# Recognition of a HicA toxin by a nanobody

A small protein surface that mixes charged side chains, hydrophobic ones and exposed backbone poses an awkward chemical problem. A binder has to cover the nonpolar parts while compensating the polar groups for any water it displaces. The target here, a type II toxin-antitoxin system HicA family toxin from Brevibacterium aurantiacum, presented such a surface across its strands, a helix and nearby loops.

Target sequence: MKPQKSKDVKKFIKSQGWTFIRQGRGSHELWGNPETGVKAPIPFGHKEISAGVLEEIEKLLPTNVPKEWK

Starting nanobody (VHH): QVQLQESGGGLVQPGGSLRLSCTASESSVNIYSVGWYRQISGKERELVARIYFPFSMIDYSDSVKGRFTITRDNTKNTVYLQMNSLKRGDTAVYYCNAVEKVGGKNVKIWGQGTQVTVSS

Predicted starting complex, target first:
Amino acid sequence: MKPQKSKDVKKFIKSQGWTFIRQGRGSHELWGNPETGVKAPIPFGHKEISAGVLEEIEKLLPTNVPKEWK
Amino acid sequence: QVQLQESGGGLVQPGGSLRLSCTASESSVNIYSVGWYRQISGKERELVARIYFPFSMIDYSDSVKGRFTITRDNTKNTVYLQMNSLKRGDTAVYYCNAVEKVGGKNVKIWGQGTQVTVSS
């Protein structure tokens, strides 16, 4: 898993049915999928999202992340 | 196949406490969420509390916030529900539910249920 730009991560999770819920603490924004009920505080205040955070996000998705990210 | 075993149910007086346990039959790196649901007699099963292992996110129903606490002991493959300040309205069968990601799909696993009765 390679780090990805926050804007690209937002675009992808939106395509998977996720929406912004509210601003969280520090660099974190709370996002979630209202159809499945999952929620995650994602550090979108950073320019990039780390590999470790992307692996955690992938676990909550109905699909895998794009192969280009790995 | 992962199986779930609930324990810790019983009879307790109003204001009392119980701790429910949900133990998985084996460790699975693909289990990413465990929750407690309850079924009050004559009603549909409802969410009580859920822990998502990614980001350690916890979700409580409004009816139990401040009274119940969900925790995880990964070394024992166990999730606990500490129930404090119990009320007669908390009387129900409590079910453990796990969500496992298998082949890119979410698979739900249910335990058998444990009875909690709040009565004087």

Residues are numbered sequentially along each chain, without an antibody numbering scheme. Every structure and every verdict on binding came from computation rather than experiment. Each mutant was made from, and compared with, the best design so far, called the template.

## The helix and its neighbouring surfaces

The first mutant changed the nanobody's tyrosine 32 to serine and phenylalanine 55 to glutamate, and predicted affinity fell. Tyr32, in CDR1, had rested on the target's Leu60, while Phe55, in CDR2, lay against target residues Ala40, Pro41, Val53, Glu56, Ile57 and Leu60. The mutant could not be placed reliably. Removing the rings and bringing a carboxylate toward a largely nonpolar patch were plausible costs, though their effects were not separated.

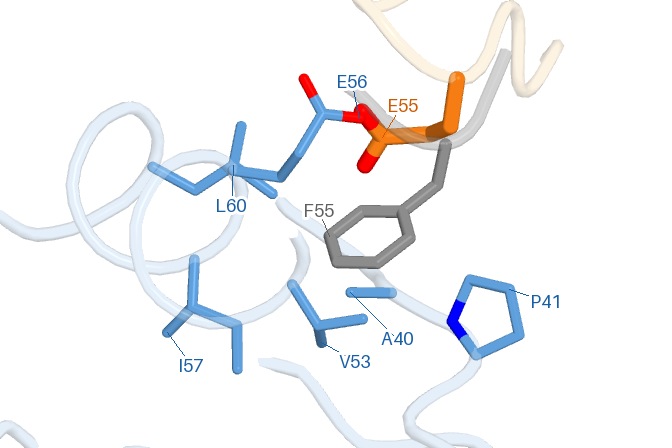
Phenylalanine 55 to glutamate, overlaid on the template's pose, with the old side chain gray, the new one orange and target residues including Ala40, Pro41 and Leu60 blue. These views use one predicted model apiece and draw its polar contacts as dashes; the text follows the consensus of the predictions, so the two can differ.

Mutating glycine 104 to lysine, in CDR3, gave a design that ranked worse. The glycine had only grazed the target's Pro62, and no dependable model of the new complex emerged. So slight a contact did not explain the loss.

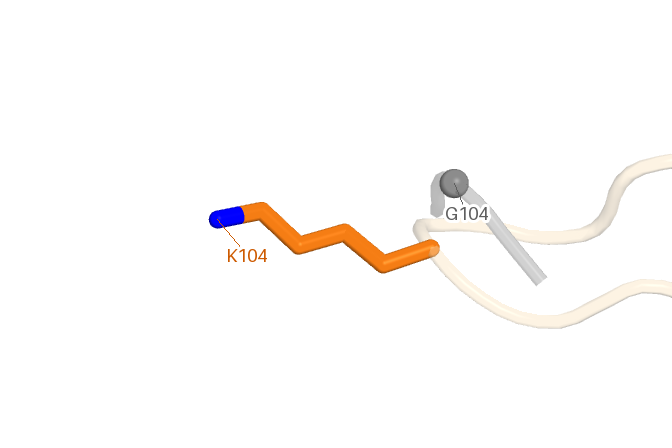
Glycine 104 to lysine, overlaid on the template's pose, with no target residue near enough to draw.

Phenylalanine 55 to tryptophan, together with glycine 104 to leucine, scored below the template. The binding geometry became uncertain. An indole may have been too bulky for the site Phe55 occupied between the target's strand and helix, but the leucine could also have been responsible.

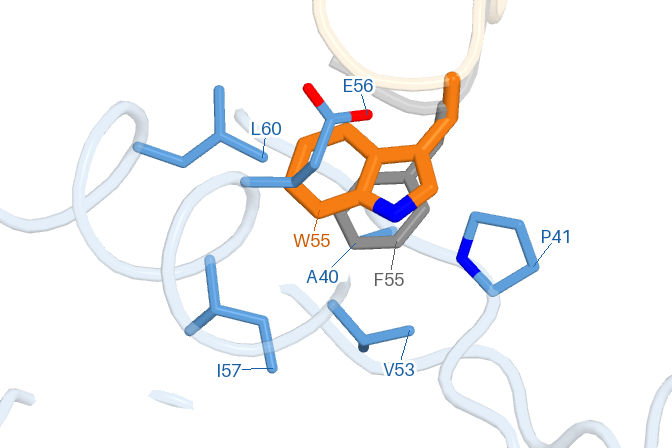
Phenylalanine 55 to tryptophan, overlaid on the template's pose, among target residues Ala40, Pro41, Val53, Glu56, Ile57 and Leu60.

Lysine 101 to arginine, in CDR3, was expected to reduce affinity. The lysine had donated hydrogen bonds to the backbone of the target's Glu58 and Leu61, near the end of the helix, and the arginine mutant had no trustworthy pose. Since the charge was conserved, the broader guanidinium group may have been harder for this particular template to accommodate.

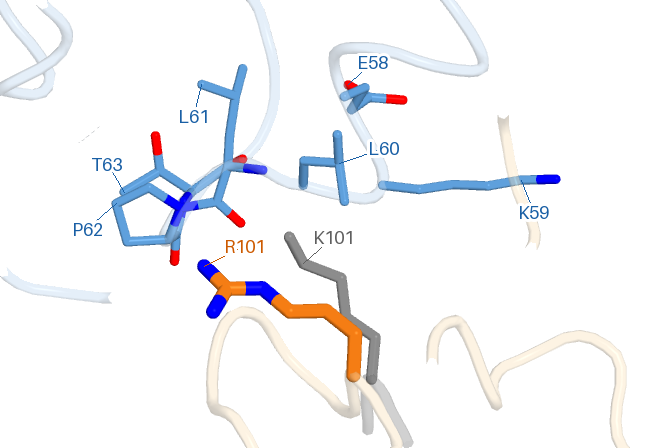
Lysine 101 to arginine, overlaid on the template's pose, beside target residues Glu58 through Thr63.

When lysine 101 to arginine was combined with glycine 104 to arginine, the mutant again ranked worse. Its placement was too uncertain to show what replaced the lysine's backbone bonds. Extra positive charge in CDR3 did not rescue the mutation, and the starting design remained the template.

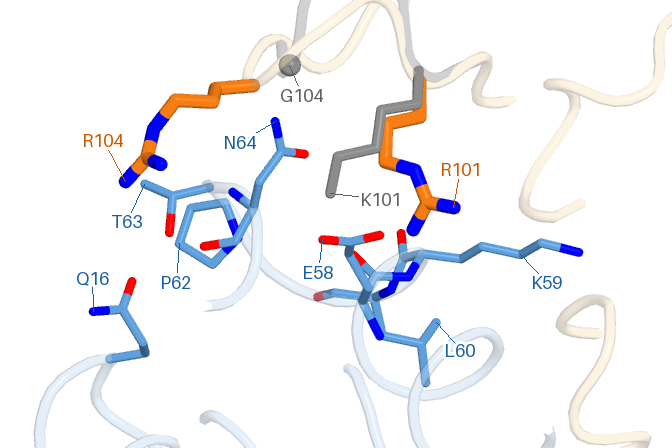
Lysine 101 and glycine 104 both to arginine, overlaid on the template's pose, near target residues including Gln16, Glu58 and Pro62.

## The strand surface and adjoining loops

With methionine 57 to tyrosine, in CDR2, predicted affinity rose. Methionine had touched the target's Lys39 and Pro41, and tyrosine kept both while reaching Leu30. Elsewhere, the nanobody's Asp59 met target Lys39, and its Lys101 gained a hydrogen bond to the backbone of target Thr63. A broad, rigid ring probably covered the strands better than a flexible thioether. This mutant became the template.

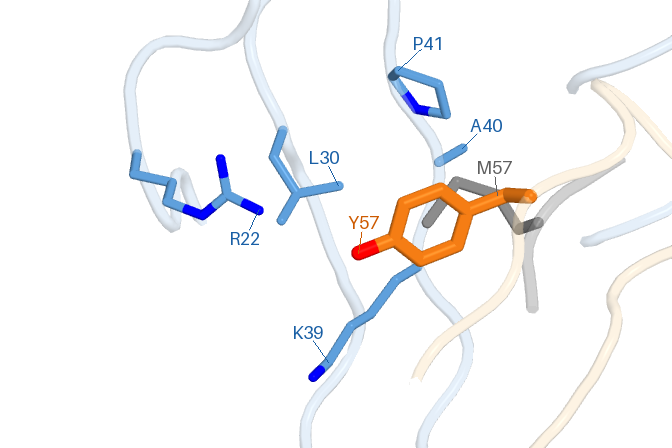
Methionine 57 to tyrosine, with target residues Arg22, Leu30, Lys39, Ala40 and Pro41.

Valine 99 to arginine and asparagine 106 to phenylalanine, both in CDR3, together scored far above the template. Val99 had lacked a steady contact, whereas Arg99 hydrogen-bonded to the backbone of target Gly37. Asn106 had merely brushed target Thr36, whereas Phe106 settled against the target's Thr36, Val38, Leu61 and Pro62. The nanobody's Tyr52 also reached target Lys39, although the contacts just gained by Asp59 and Lys101 lapsed. Nonpolar burial and the new hydrogen bond could each have helped, and both mutations were carried forward.

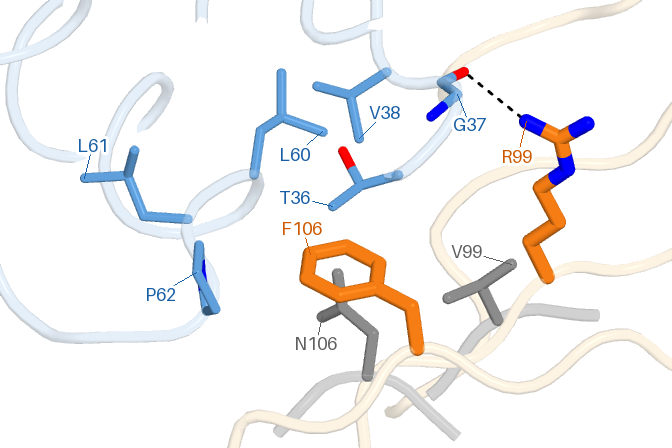
Asparagine 106 to phenylalanine and valine 99 to arginine, with target residues Thr36 through Val38 and Leu60 through Pro62.

## Along the helix and beyond its end

On this template, lysine 101 to arginine left predicted affinity about unchanged. Lysine had bonded to the backbone of the target's Glu58, Lys59 and Leu61. Arginine kept only the bond to Leu61 but also lay against Leu61 and Pro62, apparently an even exchange. A mutation that had hurt the starting design was thus tolerated here, though lysine was retained.

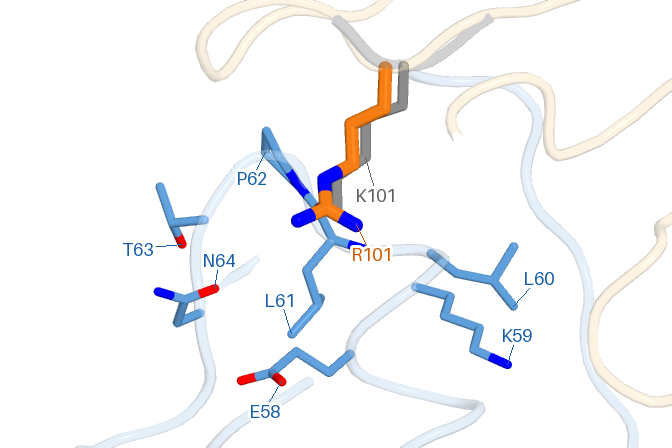
Lysine 101 to arginine, with target residues Glu58 through Asn64.

A mutant pairing valine 34 to methionine with lysine 101 to arginine ranked about level with the template. Position 34, in CDR1, made no lasting target contact with either side chain. Arg101 touched the target's Leu61 and hydrogen-bonded to Asn64 and the backbone of Leu61 and Thr63, while the nanobody's Phe106 reached target Leu60. These new contacts brought no net advantage, and neither mutation was kept.

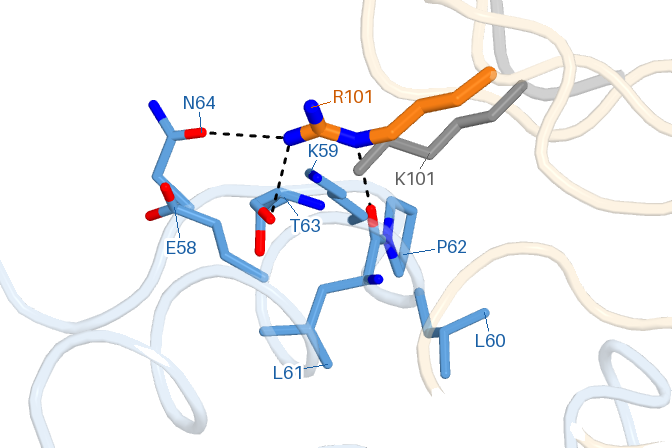
Lysine 101 to arginine in the paired mutant, with target residues Glu58 through Asn64.

Proline 54 to lysine, in CDR2, scored about the same as the template. Proline had leaned on the target's Lys59 and Leu60, while lysine met Glu56 in a shifted pose. The nanobody's Tyr32 traded target Val38 for a hydrogen bond to the Lys39 backbone, its Tyr52 moved from target Gly37 and Val38 to Pro41, and its Tyr57 bonded to the backbone of target Arg25. Gains and losses seemed to balance, and the template stood.

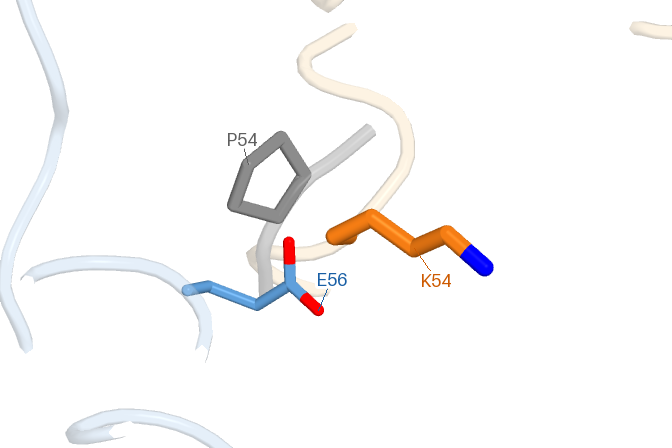
Proline 54 to lysine beside target Glu56, with the old binder overlaid on the new pose.

Proline 54 to asparagine with glycine 104 to lysine was expected to enhance affinity. The pose shifted here too, with position 54 leaving the target's Lys59 and Leu60 for Glu56, and Lys104 resting against target Pro62, which glycine had only skimmed. The nanobody's Tyr32 again exchanged target Val38 for the Lys39 backbone, and its Tyr52 left target Gly37 and Val38 for Ala40 and Pro41. Neither mutation could be credited alone, since a similar shift had just been neutral and Lys104 had been unfavorable in the starting design. Both entered the template.

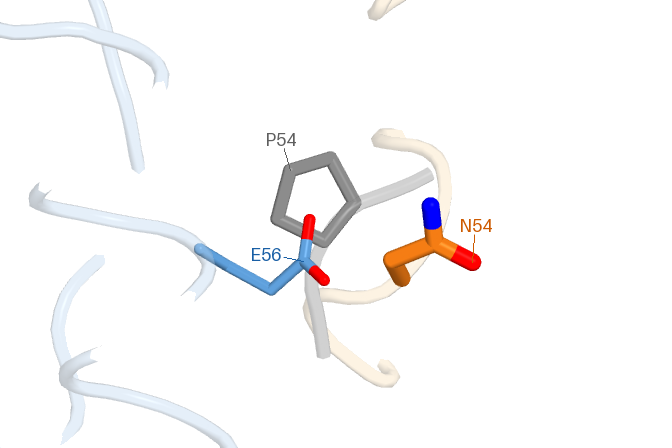
Proline 54 to asparagine beside target Glu56, with the old binder overlaid on the new pose.

## The surface beneath CDR3

After lysine 104 to tryptophan and phenylalanine 106 to leucine, predicted affinity fell steeply. Phe106 had covered the target's Thr36, Gly37, Val38 and Leu60, with a main-chain hydrogen bond to Thr36, but leucine retained only Gly37 and Val38. Among other losses, the nanobody's Lys105 gave up its bond to the backbone of target Glu35. Trp104 reached target Leu61 as well as Pro62, and Lys101 added contacts with the target's helix, without making up the deficit. A loosened hold on the target's Glu35 and Thr36 was a plausible cause, though neither mutation was isolated.

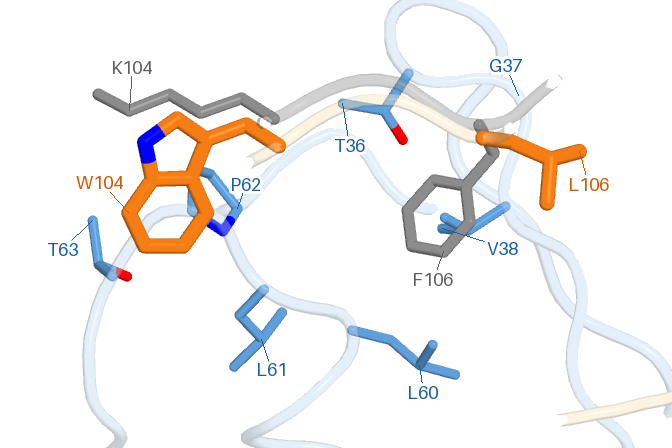
Phenylalanine 106 to leucine and lysine 104 to tryptophan, with target residues Thr36 through Val38 and Leu60 through Thr63.

The mutant carrying aspartate 59 to glycine and arginine 99 to tryptophan ranked far worse. In the template, Asp59 of CDR2 formed a salt bridge with target Arg22, and Arg99 lay against target Lys39 despite their like charges. No reliable complex was obtained for the mutant. Any relief of repulsion was presumably outweighed by the missing salt bridge, the bulk of tryptophan, or both.

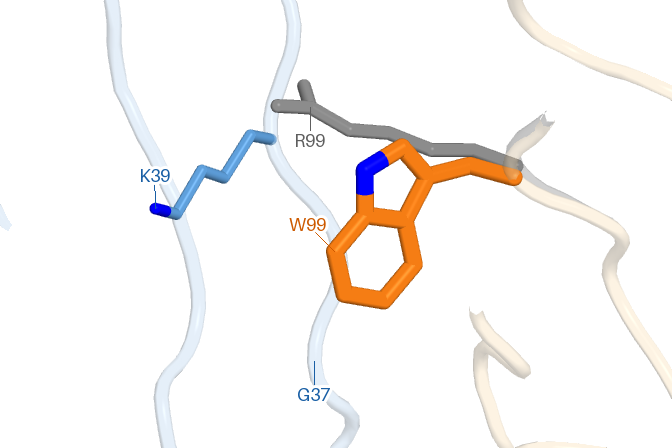
Arginine 99 to tryptophan, overlaid on the template's pose, with target residues Gly37 and Lys39.

## CDR2 and the target's arginines

Phenylalanine 55 to threonine with tyrosine 57 to valine scored far below the template. Phe55 had spanned the target's Ala40, Pro41, Glu56 and Leu60, while Tyr57 had covered target Arg25, His28 and Pro41 and bonded to the Arg25 backbone. The mutant's position was unresolved. Short, branched side chains probably could not cover the surface that the rings had.

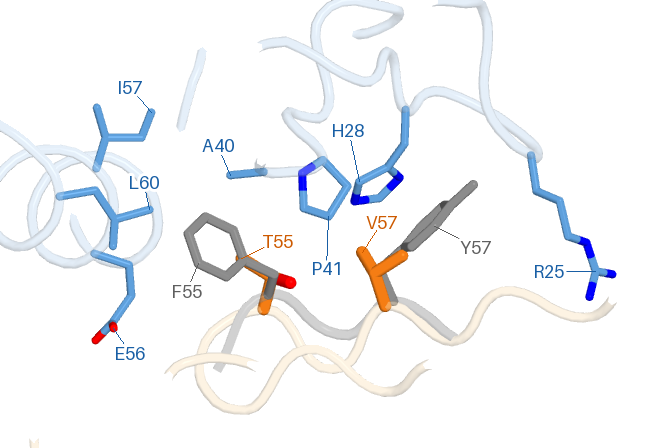
Phenylalanine 55 to threonine and tyrosine 57 to valine, overlaid on the template's pose, with target residues including Arg25, His28, Pro41 and Leu60.

By itself, aspartate 59 to arginine was expected to reduce affinity greatly. The mutation replaced the salt-bridge partner of target Arg22 with another positive charge, and no convincing pose remained. Turning attraction into repulsion was the simplest explanation.

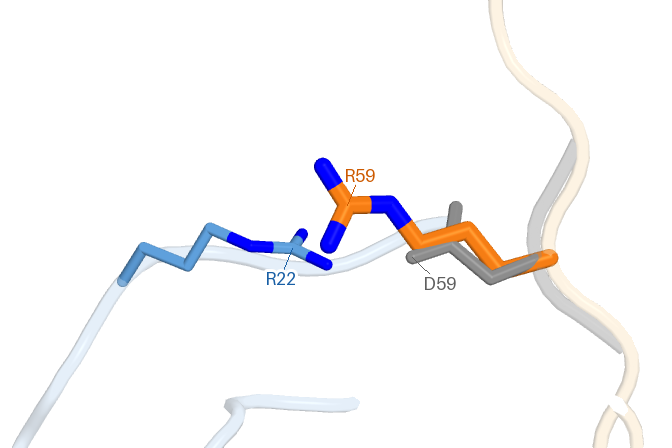
Aspartate 59 to arginine, overlaid on the template's pose, with target Arg22.

Aspartate 59 to glutamate made little difference to predicted affinity. The longer side chain preserved the salt bridge with target Arg22, suggesting that charge mattered more here than exact reach. The template kept its aspartate.

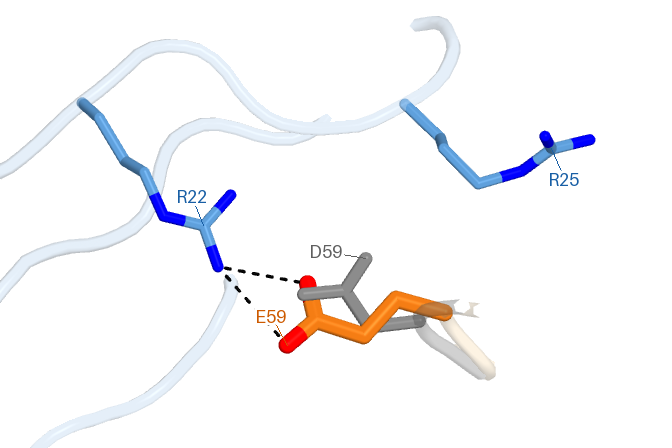
Aspartate 59 to glutamate, with target residues Arg22 and Arg25.

Combining tyrosine 57 to histidine with aspartate 59 to glutamate produced a mutant that ranked far worse. The salt bridge survived, and histidine still touched the target's His28 and Pro41, but it neither reached Arg25 nor bonded to its backbone. The nanobody's Tyr52 also lost target Ala40, and its Lys105 lost target Glu35 and Thr36. Because glutamate alone had been neutral, histidine was the likely cause, perhaps for lack of tyrosine's length and hydroxyl group.

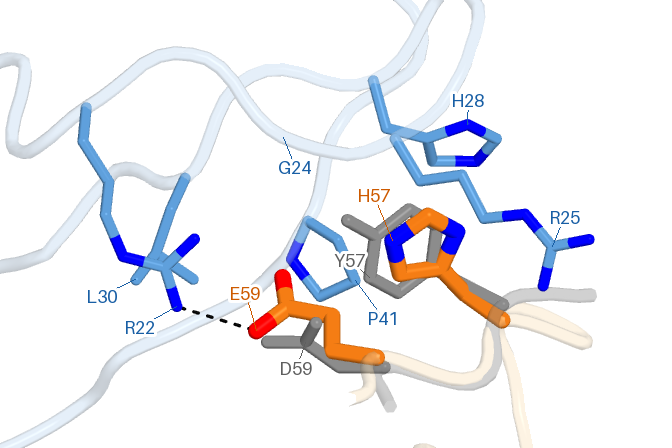
Tyrosine 57 to histidine and aspartate 59 to glutamate, with target residues including Arg22, Arg25, His28 and Pro41.

With tyrosine 57 to leucine and isoleucine 58 to leucine, predicted affinity fell sharply. Leu57 met the target's Leu30 and Lys39 instead of Arg25, His28 and Pro41, and position 58 lost its faint contact with target Arg25. As the pose shifted, the nanobody's Tyr32 returned to target Val38 and its Tyr52 to the backbone of target Gly37. This suggested that Tyr57 had helped hold the newer arrangement, although an effect of Leu58 could not be excluded.

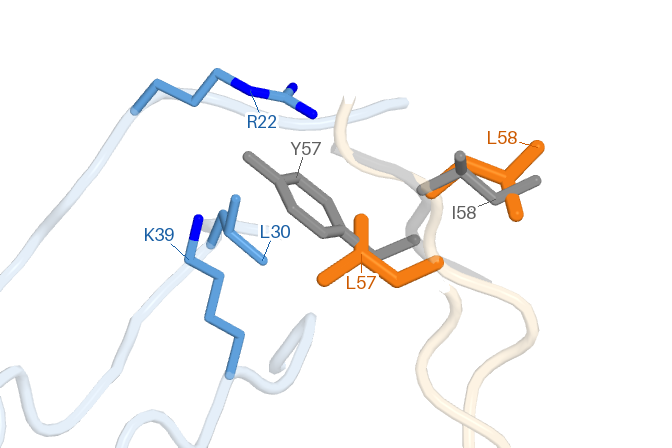
Tyrosine 57 and isoleucine 58 both to leucine, with target residues Arg22, Leu30 and Lys39 and the old binder overlaid on the new pose.

## CDR1 between strand and helix

Tyrosine 32 to histidine with lysine 104 to threonine scored below the template. Histidine preserved the bond to the backbone of target Lys39 and the contact with target Leu60, and threonine still touched target Pro62. The nanobody's Tyr52 lost target Ala40, while its Ile58 and Arg99 gained hydrogen bonds to target Arg25 and Gly37, respectively. The contacts offered no clear explanation for the decline.

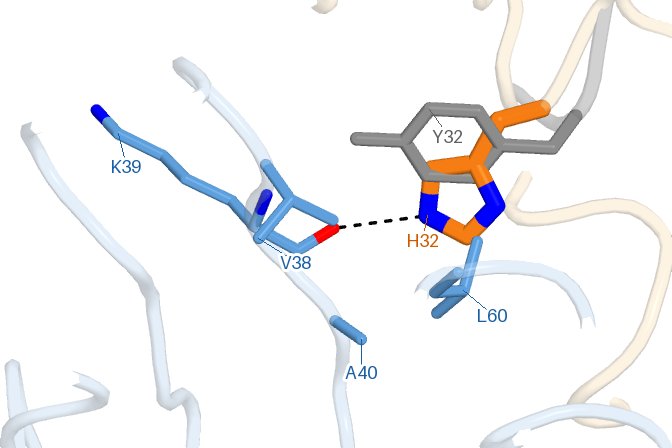
Tyrosine 32 to histidine, with target residues Val38, Lys39, Ala40 and Leu60.

## The interface as a whole

The best design combined proline 54 to asparagine, methionine 57 to tyrosine, valine 99 to arginine, glycine 104 to lysine and asparagine 106 to phenylalanine. It ranked far better than the starting nanobody, and its interface was predicted with confidence.

Final sequence: QVQLQESGGGLVQPGGSLRLSCTASESSVNIYSVGWYRQISGKERELVARIYFNFSYIDYSDSVKGRFTITRDNTKNTVYLQMNSLKRGDTAVYYCNAREKVGKKFVKIWGQGTQVTVSS

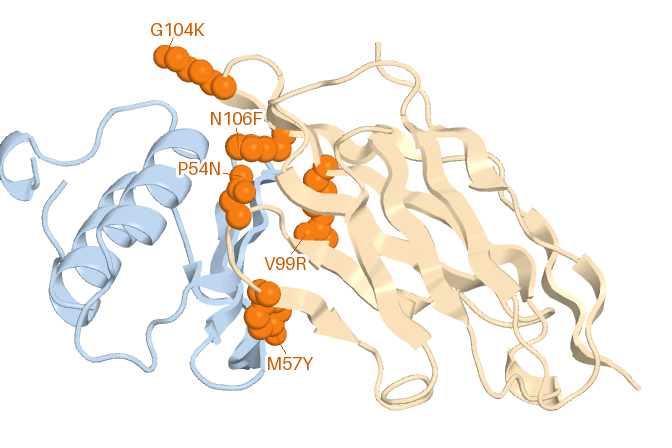
The whole final complex, with the target pale blue, the nanobody pale orange and side chains that differ from the start shown as orange spheres.

The predictions favored a binder with an aromatic centre. Phe55 bridged the target's Ala40 and Pro41 to its helix, supported by Tyr52 and Tyr32. Tyr57 extended to target Arg25 and His28, and Phe106 covered target Thr36 through Val38 and Leu60. The evidence was most direct for tyrosine at position 57, since positions 32, 55 and 106 were changed only alongside others and position 52 was never varied.

Around that centre, the predictions favored an acidic side chain at binder position 59, facing target Arg22, and a hydrogen-bond donor at 101 for the backbone at the helix end, where arginine never surpassed lysine. Asn54 and Lys104 were favored as a pair, as were Arg99 and Phe106. Some like-charge proximity was tolerated, with the binder's Lys65 near target Arg25 and its Arg99 near target Lys39. The changes to avoid, by these predictions, were a positive charge at 59, smaller replacements for the aromatic rings, and bulk added for its own sake, since every mutant with a new tryptophan at 55, 99 or 104 ranked below its template.